# Designing a minibinder against an antibiotic biosynthesis monooxygenase

The binder covered a helical stretch and a neighboring strand of an antibiotic biosynthesis monooxygenase from Rhodobacterales. This surface mixed charged and hydrophobic side chains with exposed backbone.

Target sequence: MTDKKIHLNGYMDAPPDKFEEVNIAVQEHIALTRAEEGCISFEVTPCPNVKGRFLVAEIFQNRAAFDQHQIRTGQSEWAKITKGMPRTYEITEEA

Starting binder, 89 residues: QSIKYTIKLGGMSIDEIKKELEKPVEKGRANELIDLLNQIHFEYPDEIEKLAYKYLKKLQKKYPEKFKDFEKESPVGFEYWKKVLDKNR

Co-folded model of the target and the binder:
Amino acid sequence: MTDKKIHLNGYMDAPPDKFEEVNIAVQEHIALTRAEEGCISFEVTPCPNVKGRFLVAEIFQNRAAFDQHQIRTGQSEWAKITKGMPRTYEITEEA
Amino acid sequence: QSIKYTIKLGGMSIDEIKKELEKPVEKGRANELIDLLNQIHFEYPDEIEKLAYKYLKKLQKKYPEKFKDFEKESPVGFEYWKKVLDKNR
């Protein structure tokens, strides 16, 4: 149970006047996340077709790694910058 | 089979957040509840401890025999939020 990979796929929408700030801030968030134990892949990229949208794709080794990431992220500068921005995430627990 | 669920946040009222928290409790989906609590944490800092206490207690009361299994499924997430339960006893 605890060894199954966790996937998160979705998007977050930044308002136009915050897009550049978010795009800069996301680089450090990506670097910190990729350095976390159990992060298999972590991608956040501007969507080419929807203004202000960031596509999010994450894979973590297991539930423990995903939970540790979520807790750290909630305490991070990234969370402060992106607070209140609409997001739609699909979370998949592998069989 | 893979287990999937969707989280939508941002721009929601506190009442809408409560409705979202009811869903994993009714379904007995502890991992989904933990994921929601982690995501809400920064947006509602003054409310998150009360929300976590309320909905984790609801999960425990609705599924008392399964609660140990829930703790094993999300040990890091439960350890973090269990402090809220102990704090509000």

The binder's first strand paired with the target strand running from Arg87 to Glu93, while its second and fifth helices lay against the target's helical residues. All structures and binding effects here were model predictions, and experiments might show otherwise.

Each variant was built on and compared with the template, the best design up to that point. Substituted positions always belong to the binder.

## Tyr80Val

Tyr80, in the fifth helix, rested against target Ile71. With valine there, the design was predicted to bind far worse, and the template was kept. Valine still touched Ile71, but this short, β-branched residue may have covered less surface and suited the helix less well.

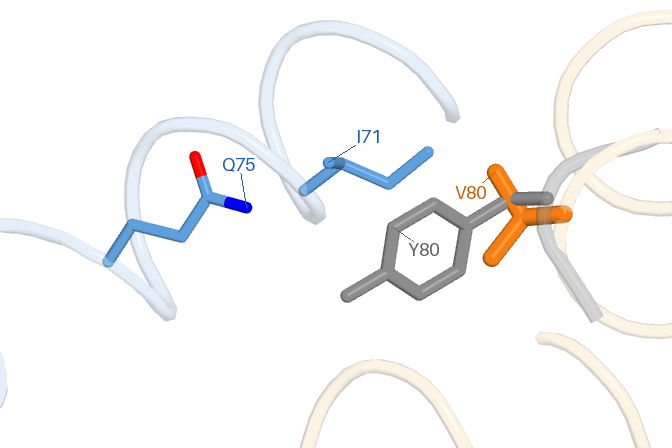
Tyr80Val near target Ile71 and Gln75, with the old side chain gray, the new one orange and target residues blue. Each close-up shows one of several predicted models, with close polar atoms joined by dashes; the text goes by what most predictions agree on, which may be fewer bonds.

## Ile3Arg/Lys4Asn/Asp35Tyr/Tyr80Gln

Ile3 paired its backbone with target Glu93, while Lys4 and Tyr80 touched target Thr92 and Ile71, respectively. Asp35, in the second helix, formed a salt bridge with target Arg63, close to target Asp67 and Ile91. Computed binding dropped sharply, and the variant was discarded. No reliable bound arrangement emerged, so losing the salt bridge was only one possible cause.

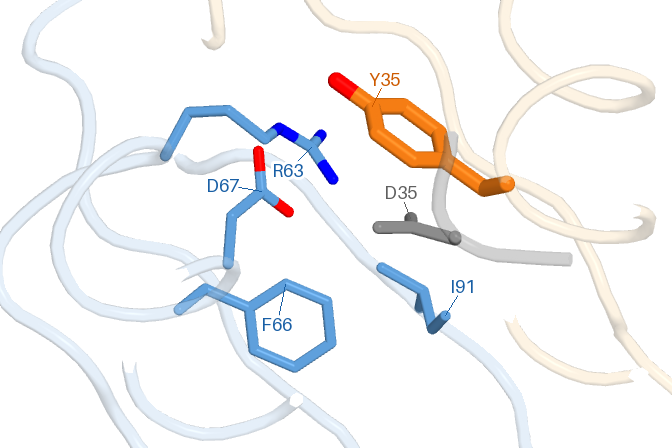
Asp35Tyr beside target Arg63, Phe66, Asp67 and Ile91.

## Lys8Ser/Ser74Asn

These loop residues touched the target, Lys8 at Thr88 and Ser74 at Arg63. The pair of substitutions was predicted to boost binding and entered the template. Ser8 now hydrogen-bonded to target Thr88, and Asn74 to target Asp67. Short polar side chains seemed to suit these partners, although their contributions could not be separated.

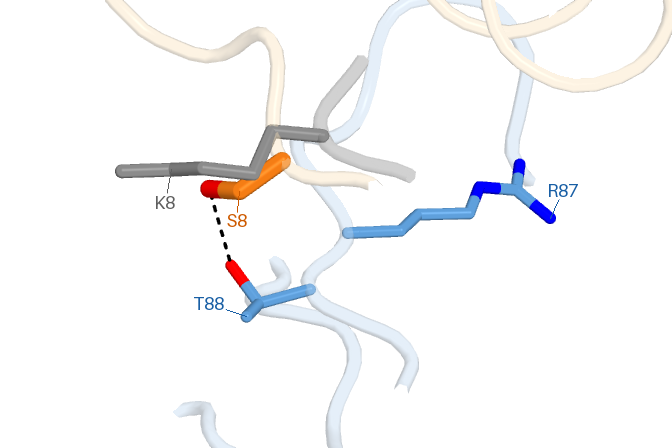
Lys8Ser beside target Arg87 and Thr88.

## Lys27Ser

Lys27, in the first helix, had no lasting contact with the target. The serine variant was expected to be a stronger binder and became the template. Ser27 made no contact either, so any effect was presumably indirect. Elsewhere, binder Gln39 traded packing against target Tyr89 for a hydrogen bond to the backbone of target Arg87, and binder His41 and Glu43 gained contacts with target Gly74 and Arg87, respectively.

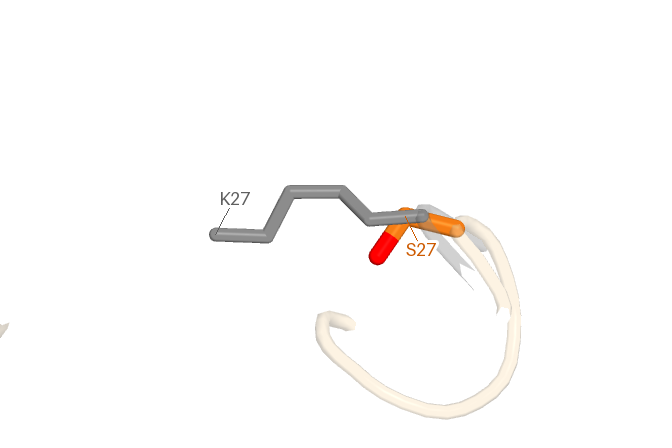
Lys27Ser, with no target residue near enough to be drawn.

## Asn31Ser/Glu43Ser/Lys58Glu/Asn74Ser

Asn31 touched target Arg63, Glu43 lay against target Pro86 and Arg87 and bonded to the latter's backbone, and Asn74 bonded to target Asp67. Lys58 had no steady partner. Predicted binding fell steeply, and none of these was retained. Ser74 preserved its hydrogen bond, but Ser31 and Ser43 only grazed the target, suggesting that they were too short.

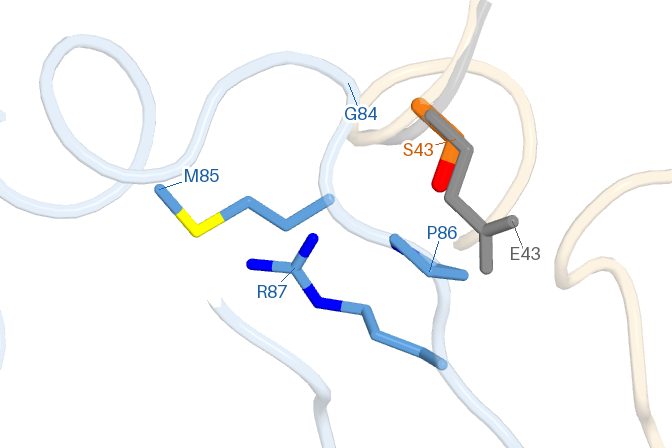
Glu43Ser beside target Gly84, Met85, Pro86 and Arg87.

## Phe42Leu

Phe42, in the second helix, sat against target Thr73, Gly74 and Arg87 and made a backbone hydrogen bond with target Gly84. Leucine left computed binding about the same, so the template stood. It preserved the backbone bond and exchanged target Gly74 for Ala79 as a packing partner, implying that an aromatic ring was dispensable.

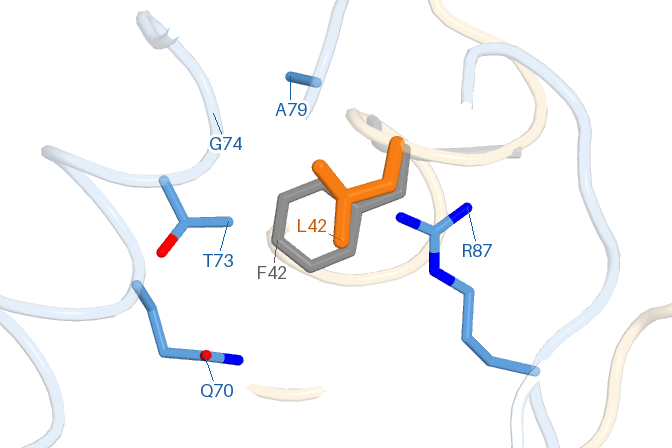
Phe42Leu among target Thr73, Gly74, Ala79 and Arg87.

## Ser2Trp/Ile7Val/Ser8Gln/Phe42Tyr

Ser2 touched target Glu94, Ile7 paired with the backbone of target Tyr89, Ser8 bonded to target Thr88, and Phe42 met the target around Gly74 and Gly84. This variant was expected to be a much weaker binder and was set aside. Val7 maintained the pairing and Trp2 shifted to target Thr92, but Gln8 and Tyr42 lacked their predecessors' hydrogen bonds. Either loss may have contributed.

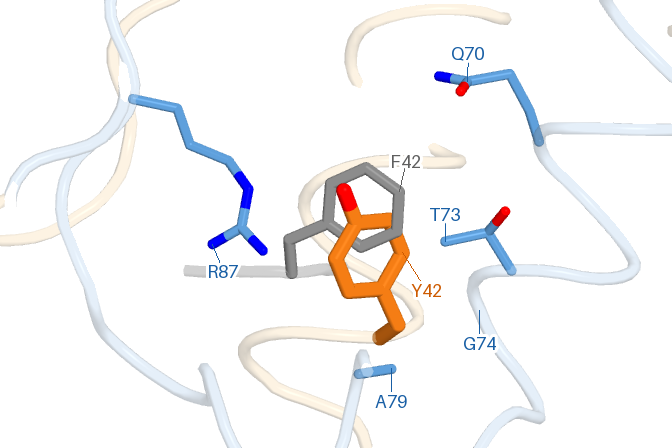
Phe42Tyr among target Thr73, Gly74, Ala79 and Arg87.

## Glu32Leu

Glu32 lay in the second helix without a steady target partner. Computed binding was essentially unchanged with leucine, which was not adopted. Leu32 also stayed clear of the target, so its hydrophobic side chain apparently had nothing there to bury against.

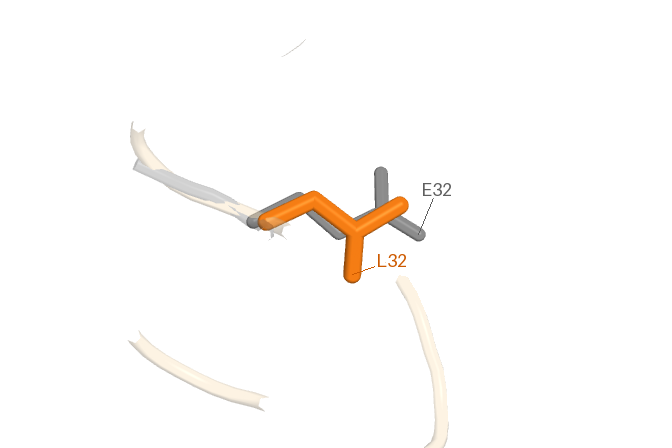
Glu32Leu, with no target residue within drawing range.

## Ile7Met/Asp35Val/Glu43Asp/Glu73Thr

Ile7 paired with target Tyr89, Asp35 bridged to target Arg63, and Glu43 engaged target Pro86 and Arg87, whereas Glu73 made no stable contact. The combination was predicted to diminish binding greatly and was dropped. The complex could not be modelled with confidence. Removing one acid and shortening another, both near target arginines, was a plausible but unproven cause.

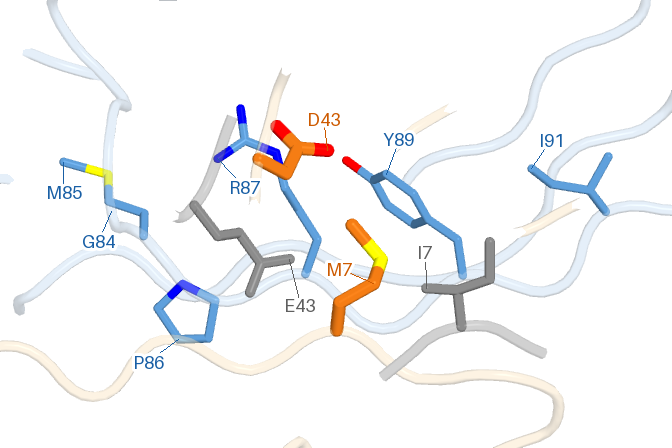
Glu43Asp and Ile7Met near target Pro86, Arg87, Tyr89 and Ile91.

## Ser2Trp/Asp35Trp

Ser2 contacted target Glu94, and Asp35 paired its charge with target Arg63. The variant was predicted to bind much worse, leaving the template in place. Trp2 spread over target Thr92 to Glu94, and Trp35 over target Arg63, Phe66 and Ile91. The added packing apparently did not make up for the lost salt bridge and binder Tyr5's lost packing with target Ile91.

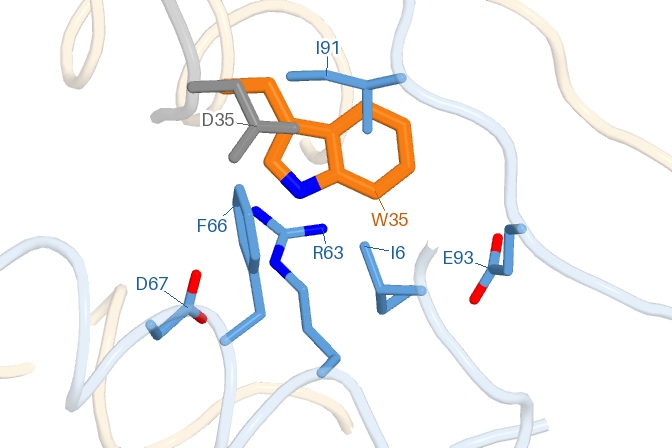
Asp35Trp among target Arg63, Phe66, Asp67 and Ile91.

## Ser8Ala

Ser8 touched and hydrogen-bonded to target Thr88. With alanine, computed binding went down markedly, so serine stayed. Ala8 only brushed the target, and binder Gln39 and Glu43 lost their bonds to the backbone of target Arg87. Since alanine lacks only the hydroxyl, that group probably helped hold this region in position.

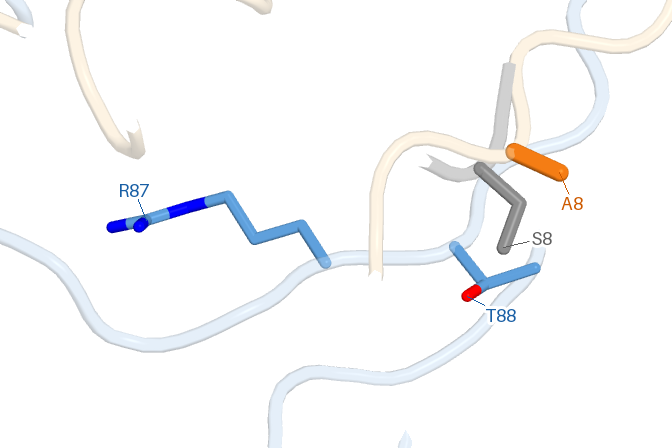
Ser8Ala beside target Arg87 and Thr88.

## Ser2Lys

Ser2, just before the binder's strand, lay against target Glu94. Lysine made no appreciable difference to predicted binding and was not carried forward. It touched target Thr92, displacing binder Lys4's contact there, and formed no salt bridge with the nearby glutamates. Perhaps one contact simply replaced another.

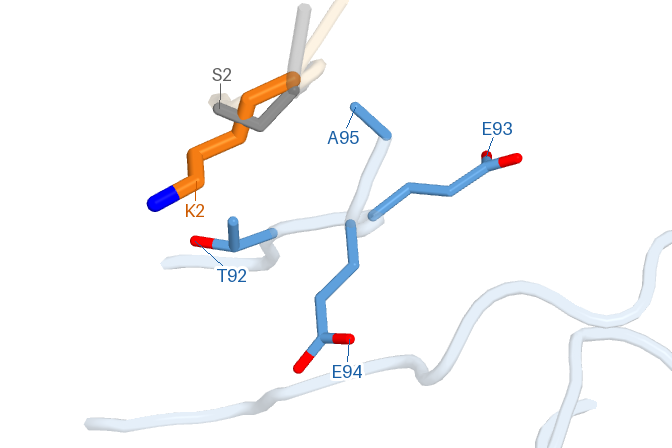
Ser2Lys near target Thr92, Glu93, Glu94 and Ala95.

## Lys4Ser/Ile7Val

In the binder's strand, Lys4 lay across target Glu90 and Thr92, and Ile7 paired with target Tyr89. This design was expected to be a weaker binder and was passed over. Ser4 hydrogen-bonded to both of lysine's partners, and Val7 kept its pairing. The lost positive charge near target Glu90, or valine's smaller bulk, may have outweighed the new bonds.

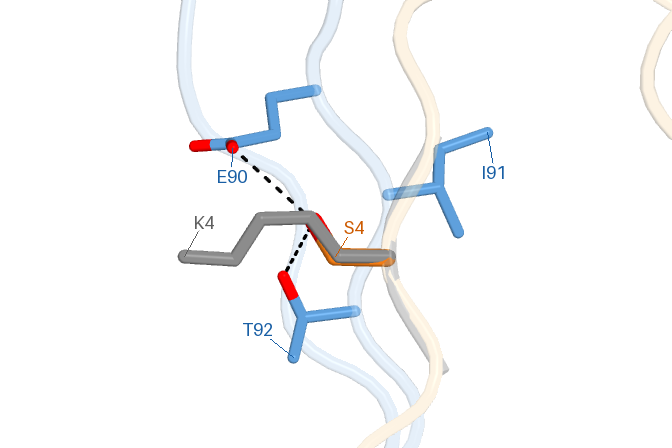
Lys4Ser beside target Glu90, Ile91 and Thr92.

## Asp35Trp/Gln39Asp

Asp35 made the salt bridge to target Arg63, and Gln39, one helical turn along, bonded to the backbone of target Arg87. Together the substitutions were predicted to diminish binding severely, and neither was kept. Trp35 packed broadly and bonded to target Asp67, while Asp39 scarcely reached target Gln70 and Tyr89. Both original polar links were gone, which likely mattered.

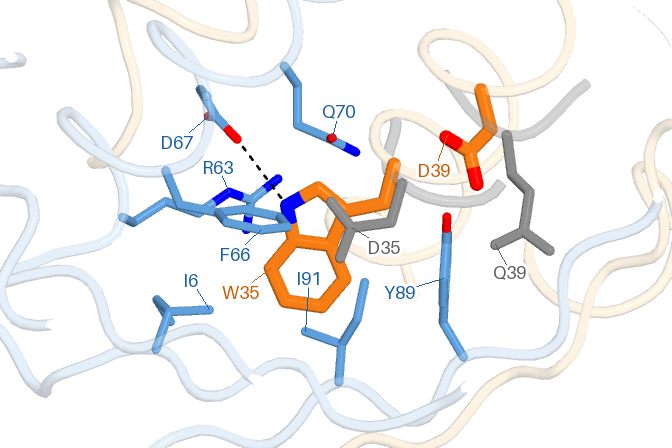
Asp35Trp and Gln39Asp near target Arg63, Asp67, Gln70 and Tyr89.

## Gln39Leu

Gln39 offered its amide to the backbone of target Arg87. The leucine variant was predicted to bind far worse, and glutamine remained. Leu39 leaned on target Tyr89, but its side chain could not hydrogen-bond, suggesting that this site rewarded a polar group more than hydrophobic packing.

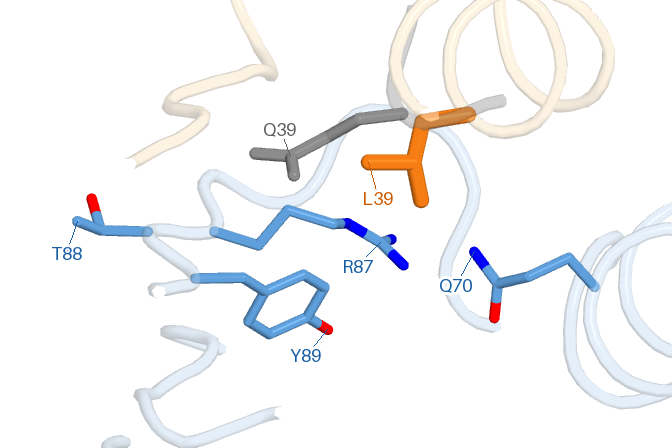
Gln39Leu near target Gln70, Arg87, Thr88 and Tyr89.

## Lys23Phe/Pro24Ala/Phe42Leu/Tyr55Phe

Lys23 and Pro24, in the first helix, and Tyr55, in the third, had no persistent target contacts. Phe42 touched target Thr73, Gly74 and Arg87. Computed binding went up, and all four joined the template. Leu42 met target Ala79 and Arg87, the other three still made no contact, and binder Tyr5 regained a hydrogen bond to target Arg63. Because Phe42Leu alone had been neutral in the predictions, the others probably contributed, perhaps by steadying the fold.

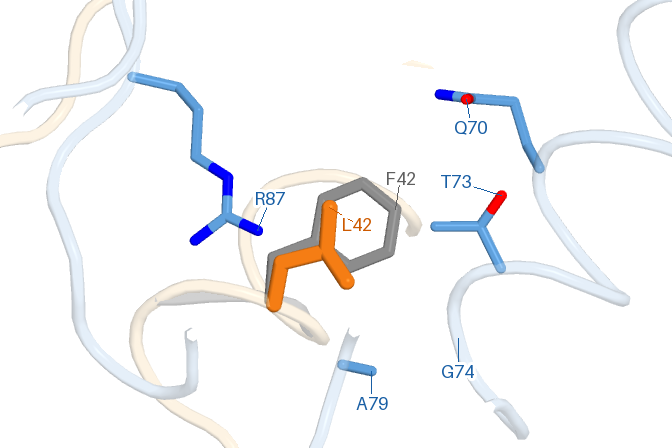
Phe42Leu beside target Thr73, Gly74, Ala79 and Arg87.

## Gln39Arg/Asn74Phe

Gln39 bonded to the backbone of target Arg87, and Asn74 to target Asp67. This variant was expected to be a far weaker binder and was not pursued. Arg39 preserved the backbone bond, but Phe74 merely touched target Arg63, and binder Ser8 lost its bond to target Thr88. The missing bonds, or a positive charge placed beside target Arg87, could have been responsible.

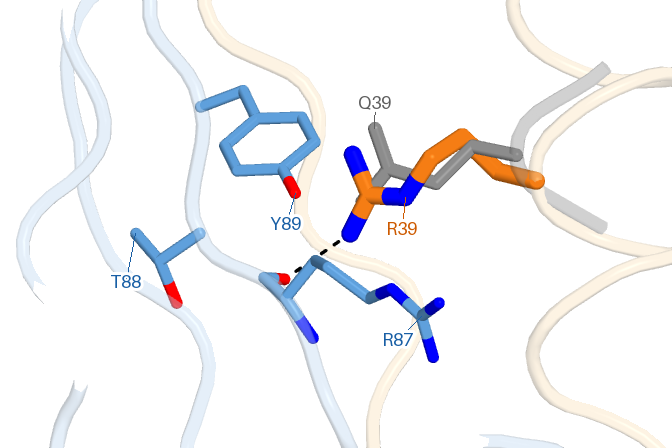
Gln39Arg beside target Arg87, Thr88 and Tyr89.

## What the target wants from a binder

The best design carried Lys8Ser/Lys23Phe/Pro24Ala/Lys27Ser/Phe42Leu/Tyr55Phe/Ser74Asn. It had a confidently modelled interface and was predicted to bind far better than the starting binder.

Final sequence: QSIKYTISLGGMSIDEIKKELEFAVESGRANELIDLLNQIHLEYPDEIEKLAYKFLKKLQKKYPEKFKDFEKENPVGFEYWKKVLDKNR

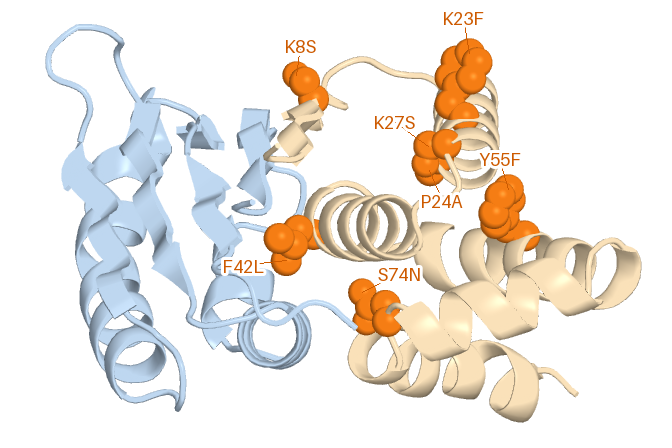
The final complex, with the target pale blue, the binder pale orange and side chains that differ from the start as orange spheres.

The predictions favored a strand whose Ile3, Tyr5 and Ile7 paired with target Glu93, Ile91 and Tyr89, flanked by well-placed polar groups. Single substitutions supported a hydroxyl at binder position 8 for target Thr88, an amide at 39 for the backbone of target Arg87, and a large side chain at 80 over target Ile71. Binder position 42 accepted either leucine or phenylalanine.

Evidence from combined substitutions was less certain, but favored keeping binder Asp35 opposite target Arg63, Glu43 long enough to reach target Arg87, and a small polar residue at binder position 74 for target Asp67. Positions away from the interface also merited attention. Above all, the predictions argued against shortening side chains that only just reached the target, or trading salt bridges and hydrogen bonds for hydrophobic bulk.